The target is glycerol dehydrogenase from Limosilactobacillus.

Target sequence: MAAHTFYNAYVKVIGPQRFTHGEIVALGNLFQVTLENDTALINEIRAYYHRVGLPLSLADLGVTQAEQLNSLAEYMAKPDNVRMQSIFPNITATTIRKTLAKLI

Starting minibinder: SSEKAFEVLVEFFKEEFDFLVDVIEKKGIKSKVFDELVDHFEEMVEKNLWGDKKARKKLRKLAEELAEEENEADAEVLYSSVLLFEAQAKR

However plausible they look, all the structures and binding effects below are computed predictions, not measurements.

Q: The reference, meaning the best design so far, is at first the starting binder. Its Ala87, in helix 4, grazes target Asp38 and Leu41. Is the target predicted to be bound less tightly after p.Ala87Asp?

A: Yes, far less tightly, and the reference stands. The mutant cannot be placed reliably on the target, so its contacts are unknown. A carboxylate would plausibly be unwelcome between an acidic aspartate and a hydrophobic leucine.

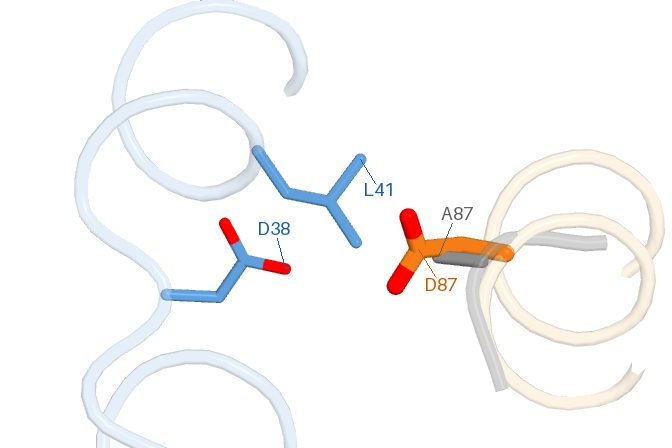
Binder p.Ala87Asp near target Asp38 and Leu41, with the old side chain gray, the new one orange and target residues blue. Dashes in these pictures mark polar contacts in a single prediction; the text counts only contacts that most of the models share.

Q: Binder Val23, in helix 1, only just reaches target His21. After p.Val23Ile, how well is this binder expected to bind?

A: Probably about as well as before, so valine stays. The longer isoleucine rests against His21, but the added contact seems too peripheral to matter.

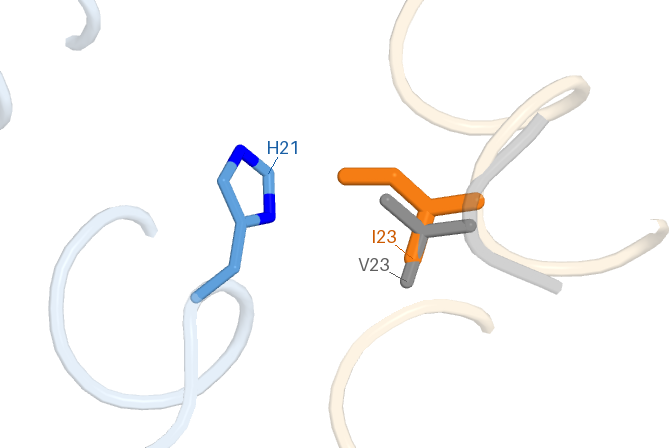
Binder p.Val23Ile beside target His21.

Q: Binder Phe12, in helix 1, lies against target Arg83, Ser86 and Ile87. Does p.Phe12Leu help or hurt predicted binding?

A: Neither, and it is not adopted. Leucine keeps the contact with Ile87 and gives up the others, which suggests that the aromatic ring contributes little.

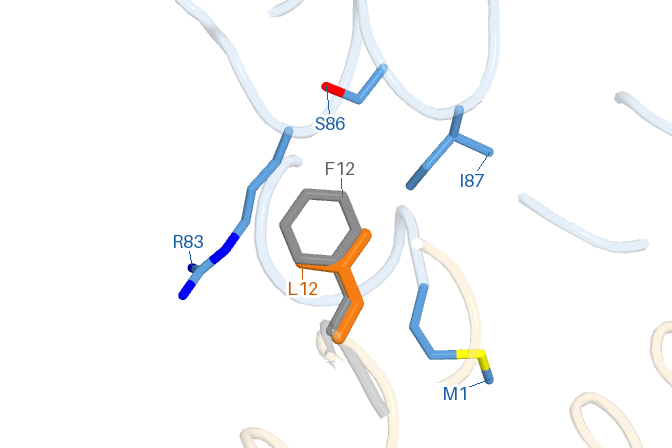
Binder p.Phe12Leu with target Met1, Arg83, Ser86 and Ile87.

Q: Binder Glu15, in helix 1, forms a salt bridge with target Arg83. Is the target predicted to be bound less tightly after p.Glu15Gly?

A: No, about equally tightly, and the reference is unchanged. Glycine makes no lasting contact with the target. The bridge appears dispensable in this design, as ion pairs competing with water often are.

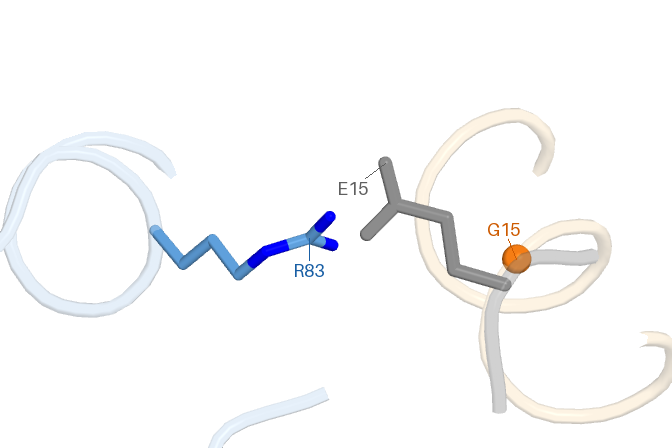
Binder p.Glu15Gly near target Arg83.

Q: Binder Val77, in helix 4, sits against Val25 and Ala26 on a target helix. After p.Val77Ala, how well is this binder expected to bind?

A: Probably far better than before, and this mutant becomes the reference. Alanine keeps those contacts, adds target Gly22 and makes a backbone hydrogen bond to target Asn29. In helix 1, binder Phe13, Leu20 and Val23 now meet target Met1, Val25 and His21, respectively. The smaller side chain likely lets the binder settle closer, and alanine also suits a helix better than branched valine does.

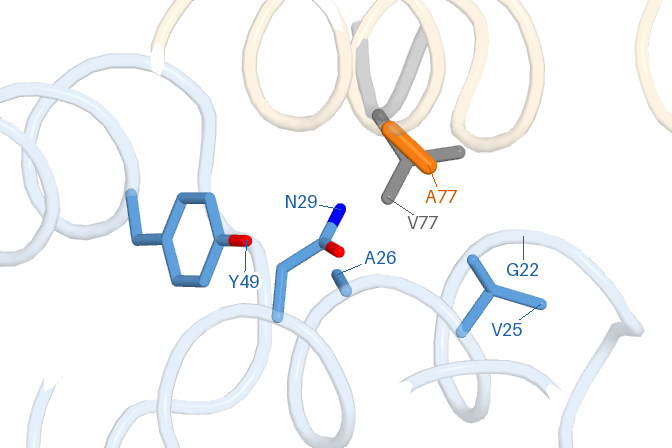
Binder p.Val77Ala among target Gly22, Val25, Ala26, Asn29 and Tyr49.

Q: Binder Phe12 lies against target Arg83, Ser86 and Ile87, binder Glu16 hydrogen-bonds to the backbone of target His4, and binder Gln88 hydrogen-bonds to target Glu36. Does p.Phe12Ser + p.Glu16Asp + p.Gln88Met help or hurt predicted binding?

A: It helps, and all three substitutions enter the reference. Ser12 hydrogen-bonds to the backbone of target Met1 while still touching Arg83 and Ile87. Asp16 also meets Met1, and Met88 leans on Glu36. Binder Val8 and Leu9 join the interface, though binder Asp74 loses its hydrogen bond to target His21. Removing the ring may make room for the target's N-terminus, but no substitution can be credited on its own.

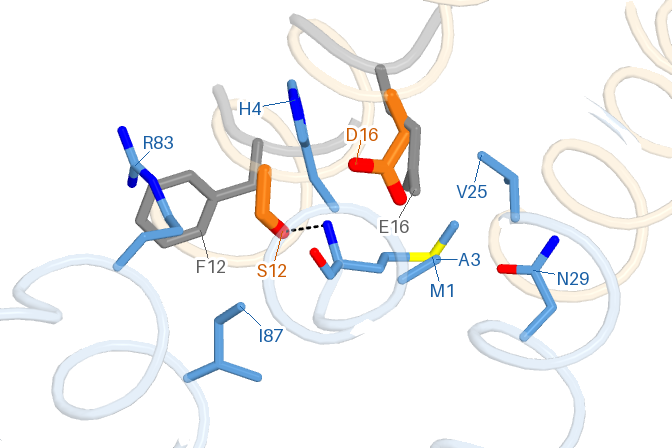
Binder p.Phe12Ser + p.Glu16Asp with target Met1, Ala3, His4, Arg83 and Ile87.

Q: Binder Glu76, in helix 4, rests against target Tyr48, Val52 and Leu54. Is the target predicted to be bound less tightly after p.Glu76Gln?

A: No, more tightly, and Gln76 is carried forward. It touches the same residues, so the likely gain is that a neutral amide costs less than a charge to shield from water on this hydrophobic patch. Elsewhere, binder Glu15 gains a hydrogen bond to target His4 and binder Asp16 one to the backbone of target Ala3, while binder Met88 leaves target Glu36.

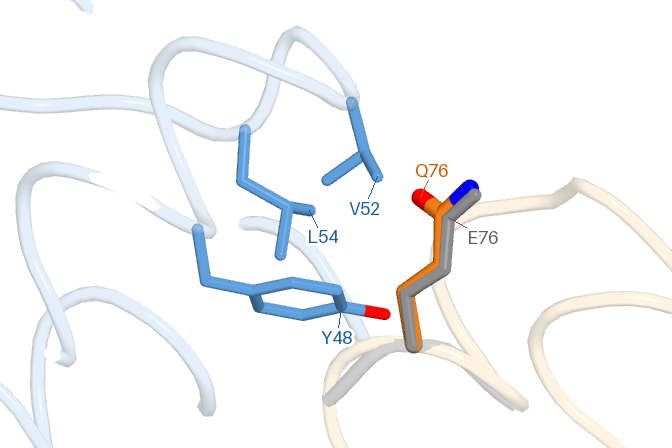
Binder p.Glu76Gln against target Tyr48, Val52 and Leu54.

Q: Binder Leu83, in helix 4, lies alongside target Glu44. After p.Leu83Gln, how well is this binder expected to bind?

A: Probably less well than before, so leucine stays. Glutamine hydrogen-bonds to Glu44 and touches target Leu41, while binder Glu15 loses target His4. The new hydrogen bond may not repay the loss of a hydrophobic side chain so near Leu41.

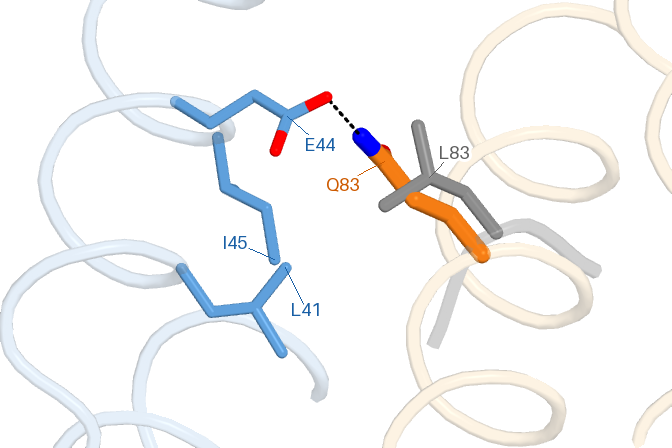
Binder p.Leu83Gln with target Leu41, Glu44 and Ile45.

Q: Binder Ser12 hydrogen-bonds to the backbone of target Met1 and touches that residue, Arg83 and Ile87. Does p.Ser12Tyr help or hurt predicted binding?

A: It hurts, and serine is kept. Tyrosine still reaches Arg83 and Ile87 but loses Met1. Binder Asp16 also leaves Met1, pairing instead with target His4 and Arg83. Since phenylalanine and leucine were interchangeable here and neither engaged Met1, bulk at this position seems to keep the target's N-terminus from tucking in.

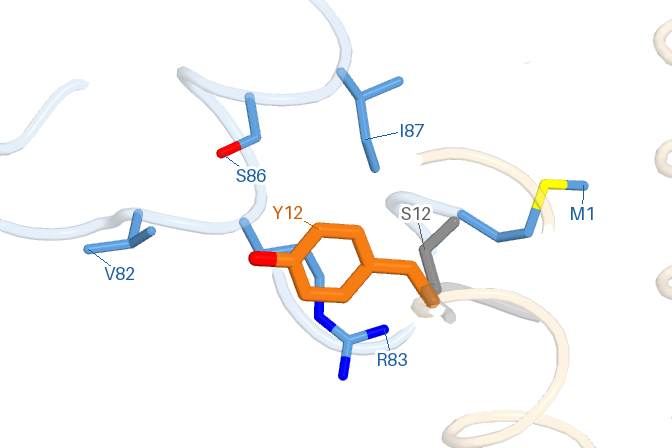
Binder p.Ser12Tyr with target Met1, Arg83, Ser86 and Ile87.

Q: Binder Phe19, in helix 1, covers target His4, Tyr7, His21 and Val25. Is the target predicted to be bound less tightly after p.Phe19Trp?

A: No, about equally tightly, and the reference stands. Tryptophan touches the same residues, while contacts elsewhere are both gained and lost. The site apparently has room for a larger ring without rewarding it.

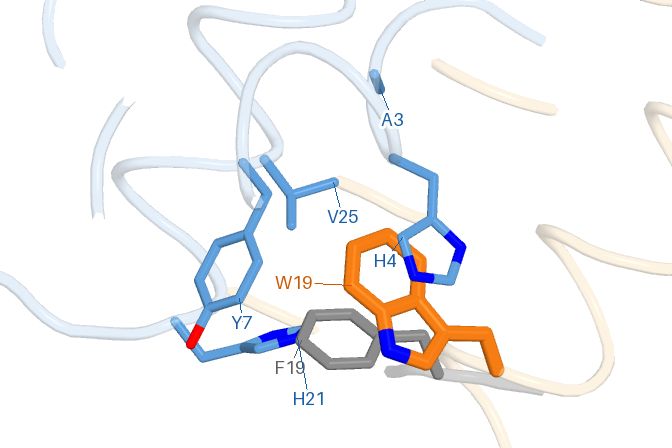
Binder p.Phe19Trp among target His4, Tyr7, His21 and Val25.

Q: Binder Glu15 now hydrogen-bonds to target His4 as well as pairing with target Arg83. After p.Glu15Lys, how well is this binder expected to bind?

A: Probably less well than before, so glutamate stays. Lysine puts a positive charge next to Arg83, and binder Asp16 loses its hydrogen bonds to the backbone of target Ala3 and His4. Glycine was tolerated in an earlier reference, so repulsion is a likelier cause than the missing salt bridge alone.

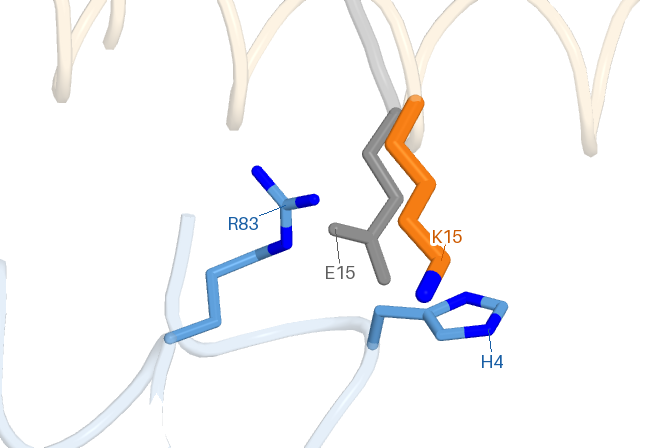
Binder p.Glu15Lys near target His4 and Arg83.

Q: Binder Leu9 touches target Met1, binder Glu15 engages target His4 and Arg83, and binder Arg91, at the C-terminus, forms salt bridges with target Glu36 and Asp38. Does p.Leu9Ile + p.Glu15Pro + p.Arg91Gln help or hurt predicted binding?

A: It hurts, and none of the three is kept. Ile9 only brushes target Ile87, Pro15 touches Arg83 without pairing with it, and Gln91 finds no stable partner. Proline may distort helix 1, and the lost charge pairs may add to the cost, but this mutant cannot separate the effects.

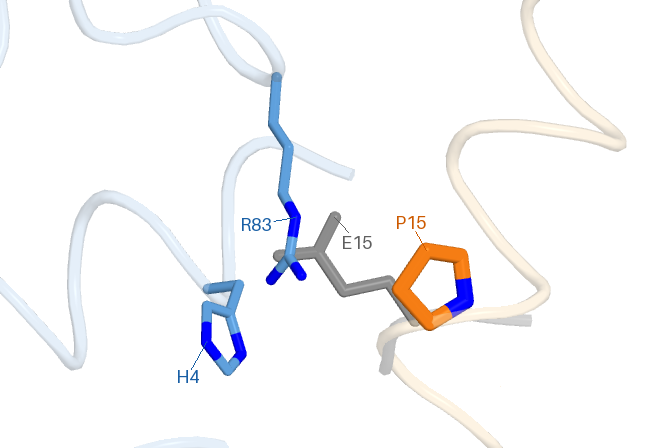
Binder p.Glu15Pro near target His4 and Arg83.

Q: Binder Phe13, in helix 1, lies against target Met1. Is the target predicted to be bound less tightly after p.Phe13His?

A: Yes, far less tightly, and phenylalanine stays. Histidine hardly reaches Met1, and binder Leu9 and Ser12 lose their close fit against it too. The smaller, more polar ring probably spoils a hydrophobic cradle for the methionine.

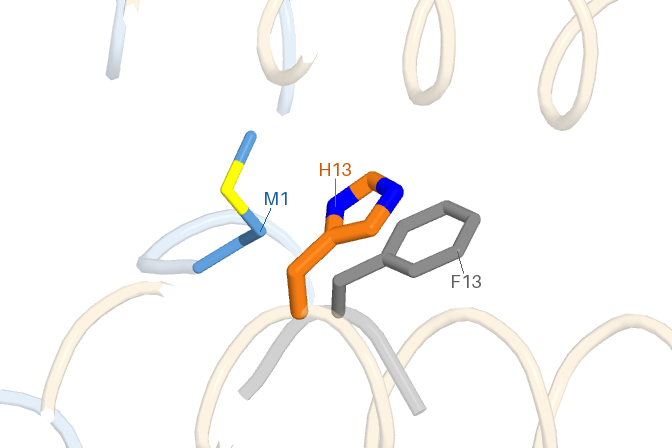
Binder p.Phe13His beside target Met1.

Q: Binder Arg91 pairs with target Glu36 and Asp38. After p.Arg91His, how well is this binder expected to bind?

A: Probably less well than before, so arginine stays. Histidine, like glutamine earlier, makes no persistent contact. Both are shorter than arginine and largely or wholly uncharged, which suggests that this acidic patch favors a long, positive side chain.

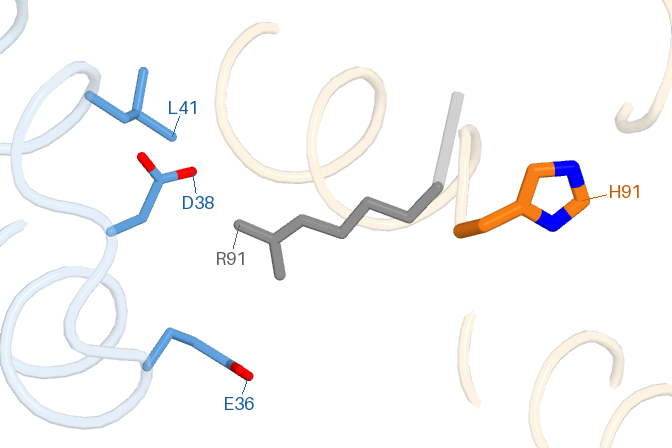
Binder p.Arg91His near target Glu36, Asp38 and Leu41.

Q: Binder Leu84, in helix 4, nestles among target Met1, Asn29, Val33 and Leu41. Does p.Leu84Ser help or hurt predicted binding?

A: It hurts greatly, and leucine is kept. Serine only skims target Met1, Gln32, Val33 and Leu41. A small polar group likely leaves this mostly hydrophobic pocket unfilled.

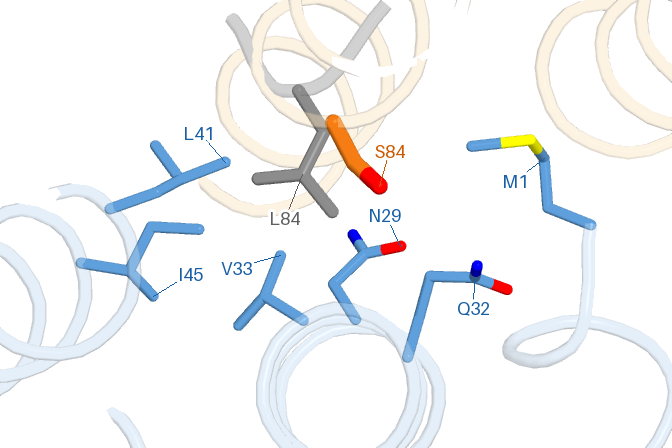
Binder p.Leu84Ser among target Met1, Asn29, Gln32, Val33 and Leu41.

Q: Binder Phe85, in helix 4, also rests against target Met1. Is the target predicted to be bound less tightly after p.Phe85Leu?

A: Yes, less tightly, and the reference stands. Leucine makes only glancing contact with Met1, and binder Asp16 loses its hold on the nearby target backbone. Hydrophobicity alone seems insufficient here, with the ring's reach and flat face probably suiting methionine better.

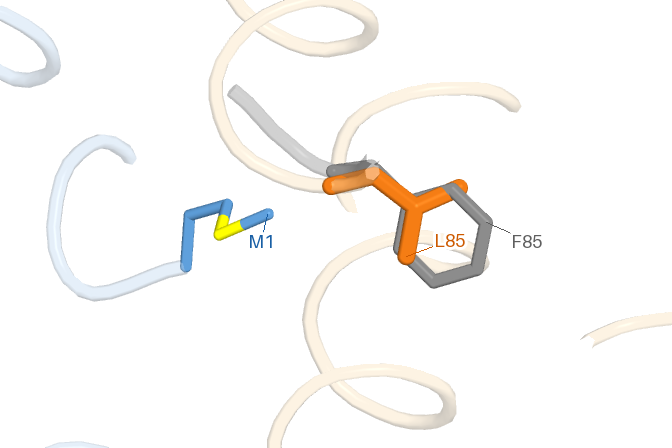
Binder p.Phe85Leu beside target Met1.

Q: Binder Phe19 spans target His4, Tyr7, His21 and Val25. After p.Phe19Ile, how well is this binder expected to bind?

A: Probably about as well as before, and the substitution is not adopted. Isoleucine keeps only His4, which binder Asp16 and Leu20 now also touch. The contacts do not explain why losing the others costs so little. Together with the tryptophan result, this suggests a position that accepts hydrophobic residues of varied size.

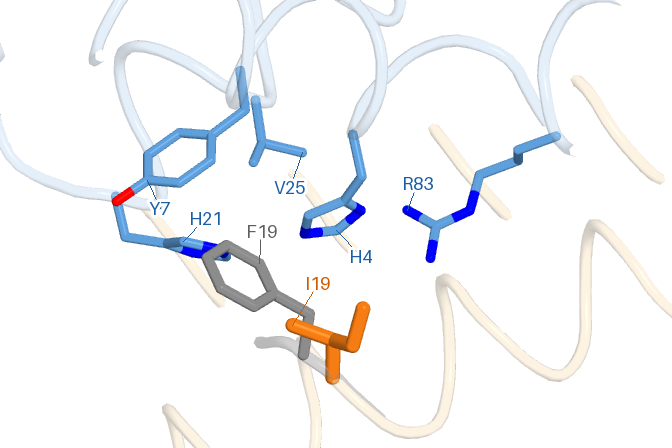
Binder p.Phe19Ile with target His4, Tyr7, His21 and Val25.

Q: Binder Glu15 engages target His4 and Arg83, binder Asp16 touches target Met1 and hydrogen-bonds to the backbone of Ala3 and His4, and binder Leu84 sits among target Met1, Asn29, Val33 and Leu41. Does p.Glu15Gln + p.Asp16Ser + p.Leu84Asn help or hurt predicted binding?

A: It hurts greatly, and the reference is unchanged. Gln15 hydrogen-bonds to Arg83, Ser16 keeps only Met1, and Asn84 trades its hydrophobic contacts for a hydrogen bond to the backbone of Asn29. The earlier serine result makes the loss of Leu84 a likely contributor, though the other substitutions may share the blame.

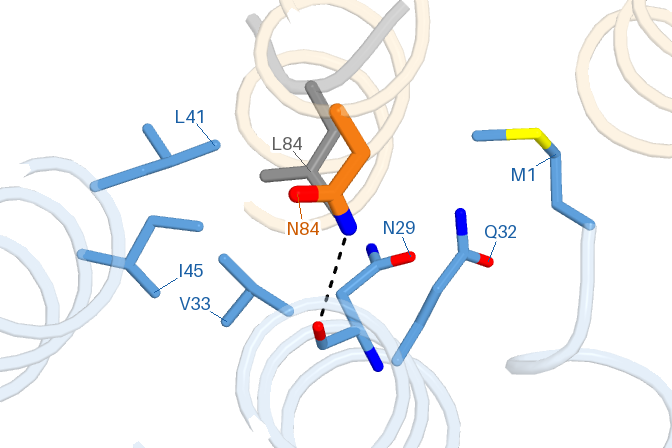
Binder p.Leu84Asn among target Met1, Asn29, Gln32, Val33 and Leu41.

The best design overall carries p.Phe12Ser + p.Glu16Asp + p.Glu76Gln + p.Val77Ala + p.Gln88Met. It is predicted to bind far better than the starting binder, with a confidently modelled interface.

Final sequence: SSEKAFEVLVESFKEDFDFLVDVIEKKGIKSKVFDELVDHFEEMVEKNLWGDKKARKKLRKLAEELAEEENEADAQALYSSVLLFEAMAKR

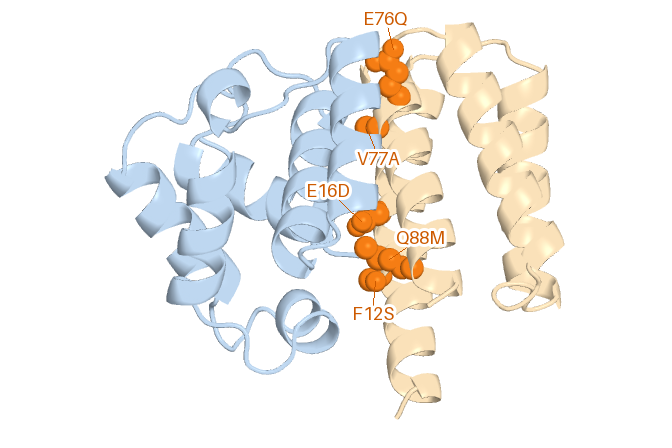
The whole final complex, with the target pale blue, the binder pale orange and the side chains that differ from the start shown as orange spheres.

The predictions favor a binder that encloses target Met1 between helices 1 and 4, using aromatic rings at binder positions 13 and 85 and a leucine at 84 that also reaches target Val33 and Leu41. Serine suits position 12 better than tyrosine, apparently by leaving room and bonding to the Met1 backbone. Binder Asp16 holds the adjacent target backbone, although its own contribution was never isolated.

Along helix 4, they favor a small alanine at 77 against target Gly22, Val25 and Ala26, neutral glutamine at 76 over target Tyr48, Val52 and Leu54, and leucine at 83. Binder Ser80 and Ser81 hydrogen-bond to target Asn29 but were not varied. At the C-terminus, Arg91 complements target Glu36 and Asp38. Binder positions 19 and 23 tolerate the hydrophobic alternatives tried.

The changes to avoid, by these predictions, are added bulk at binder positions 12 and 77, smaller or more polar residues at 13, 84 and 85, a negative charge at 76 or 87, a positive charge at 15 beside target Arg83, and loss of the positive charge at 91.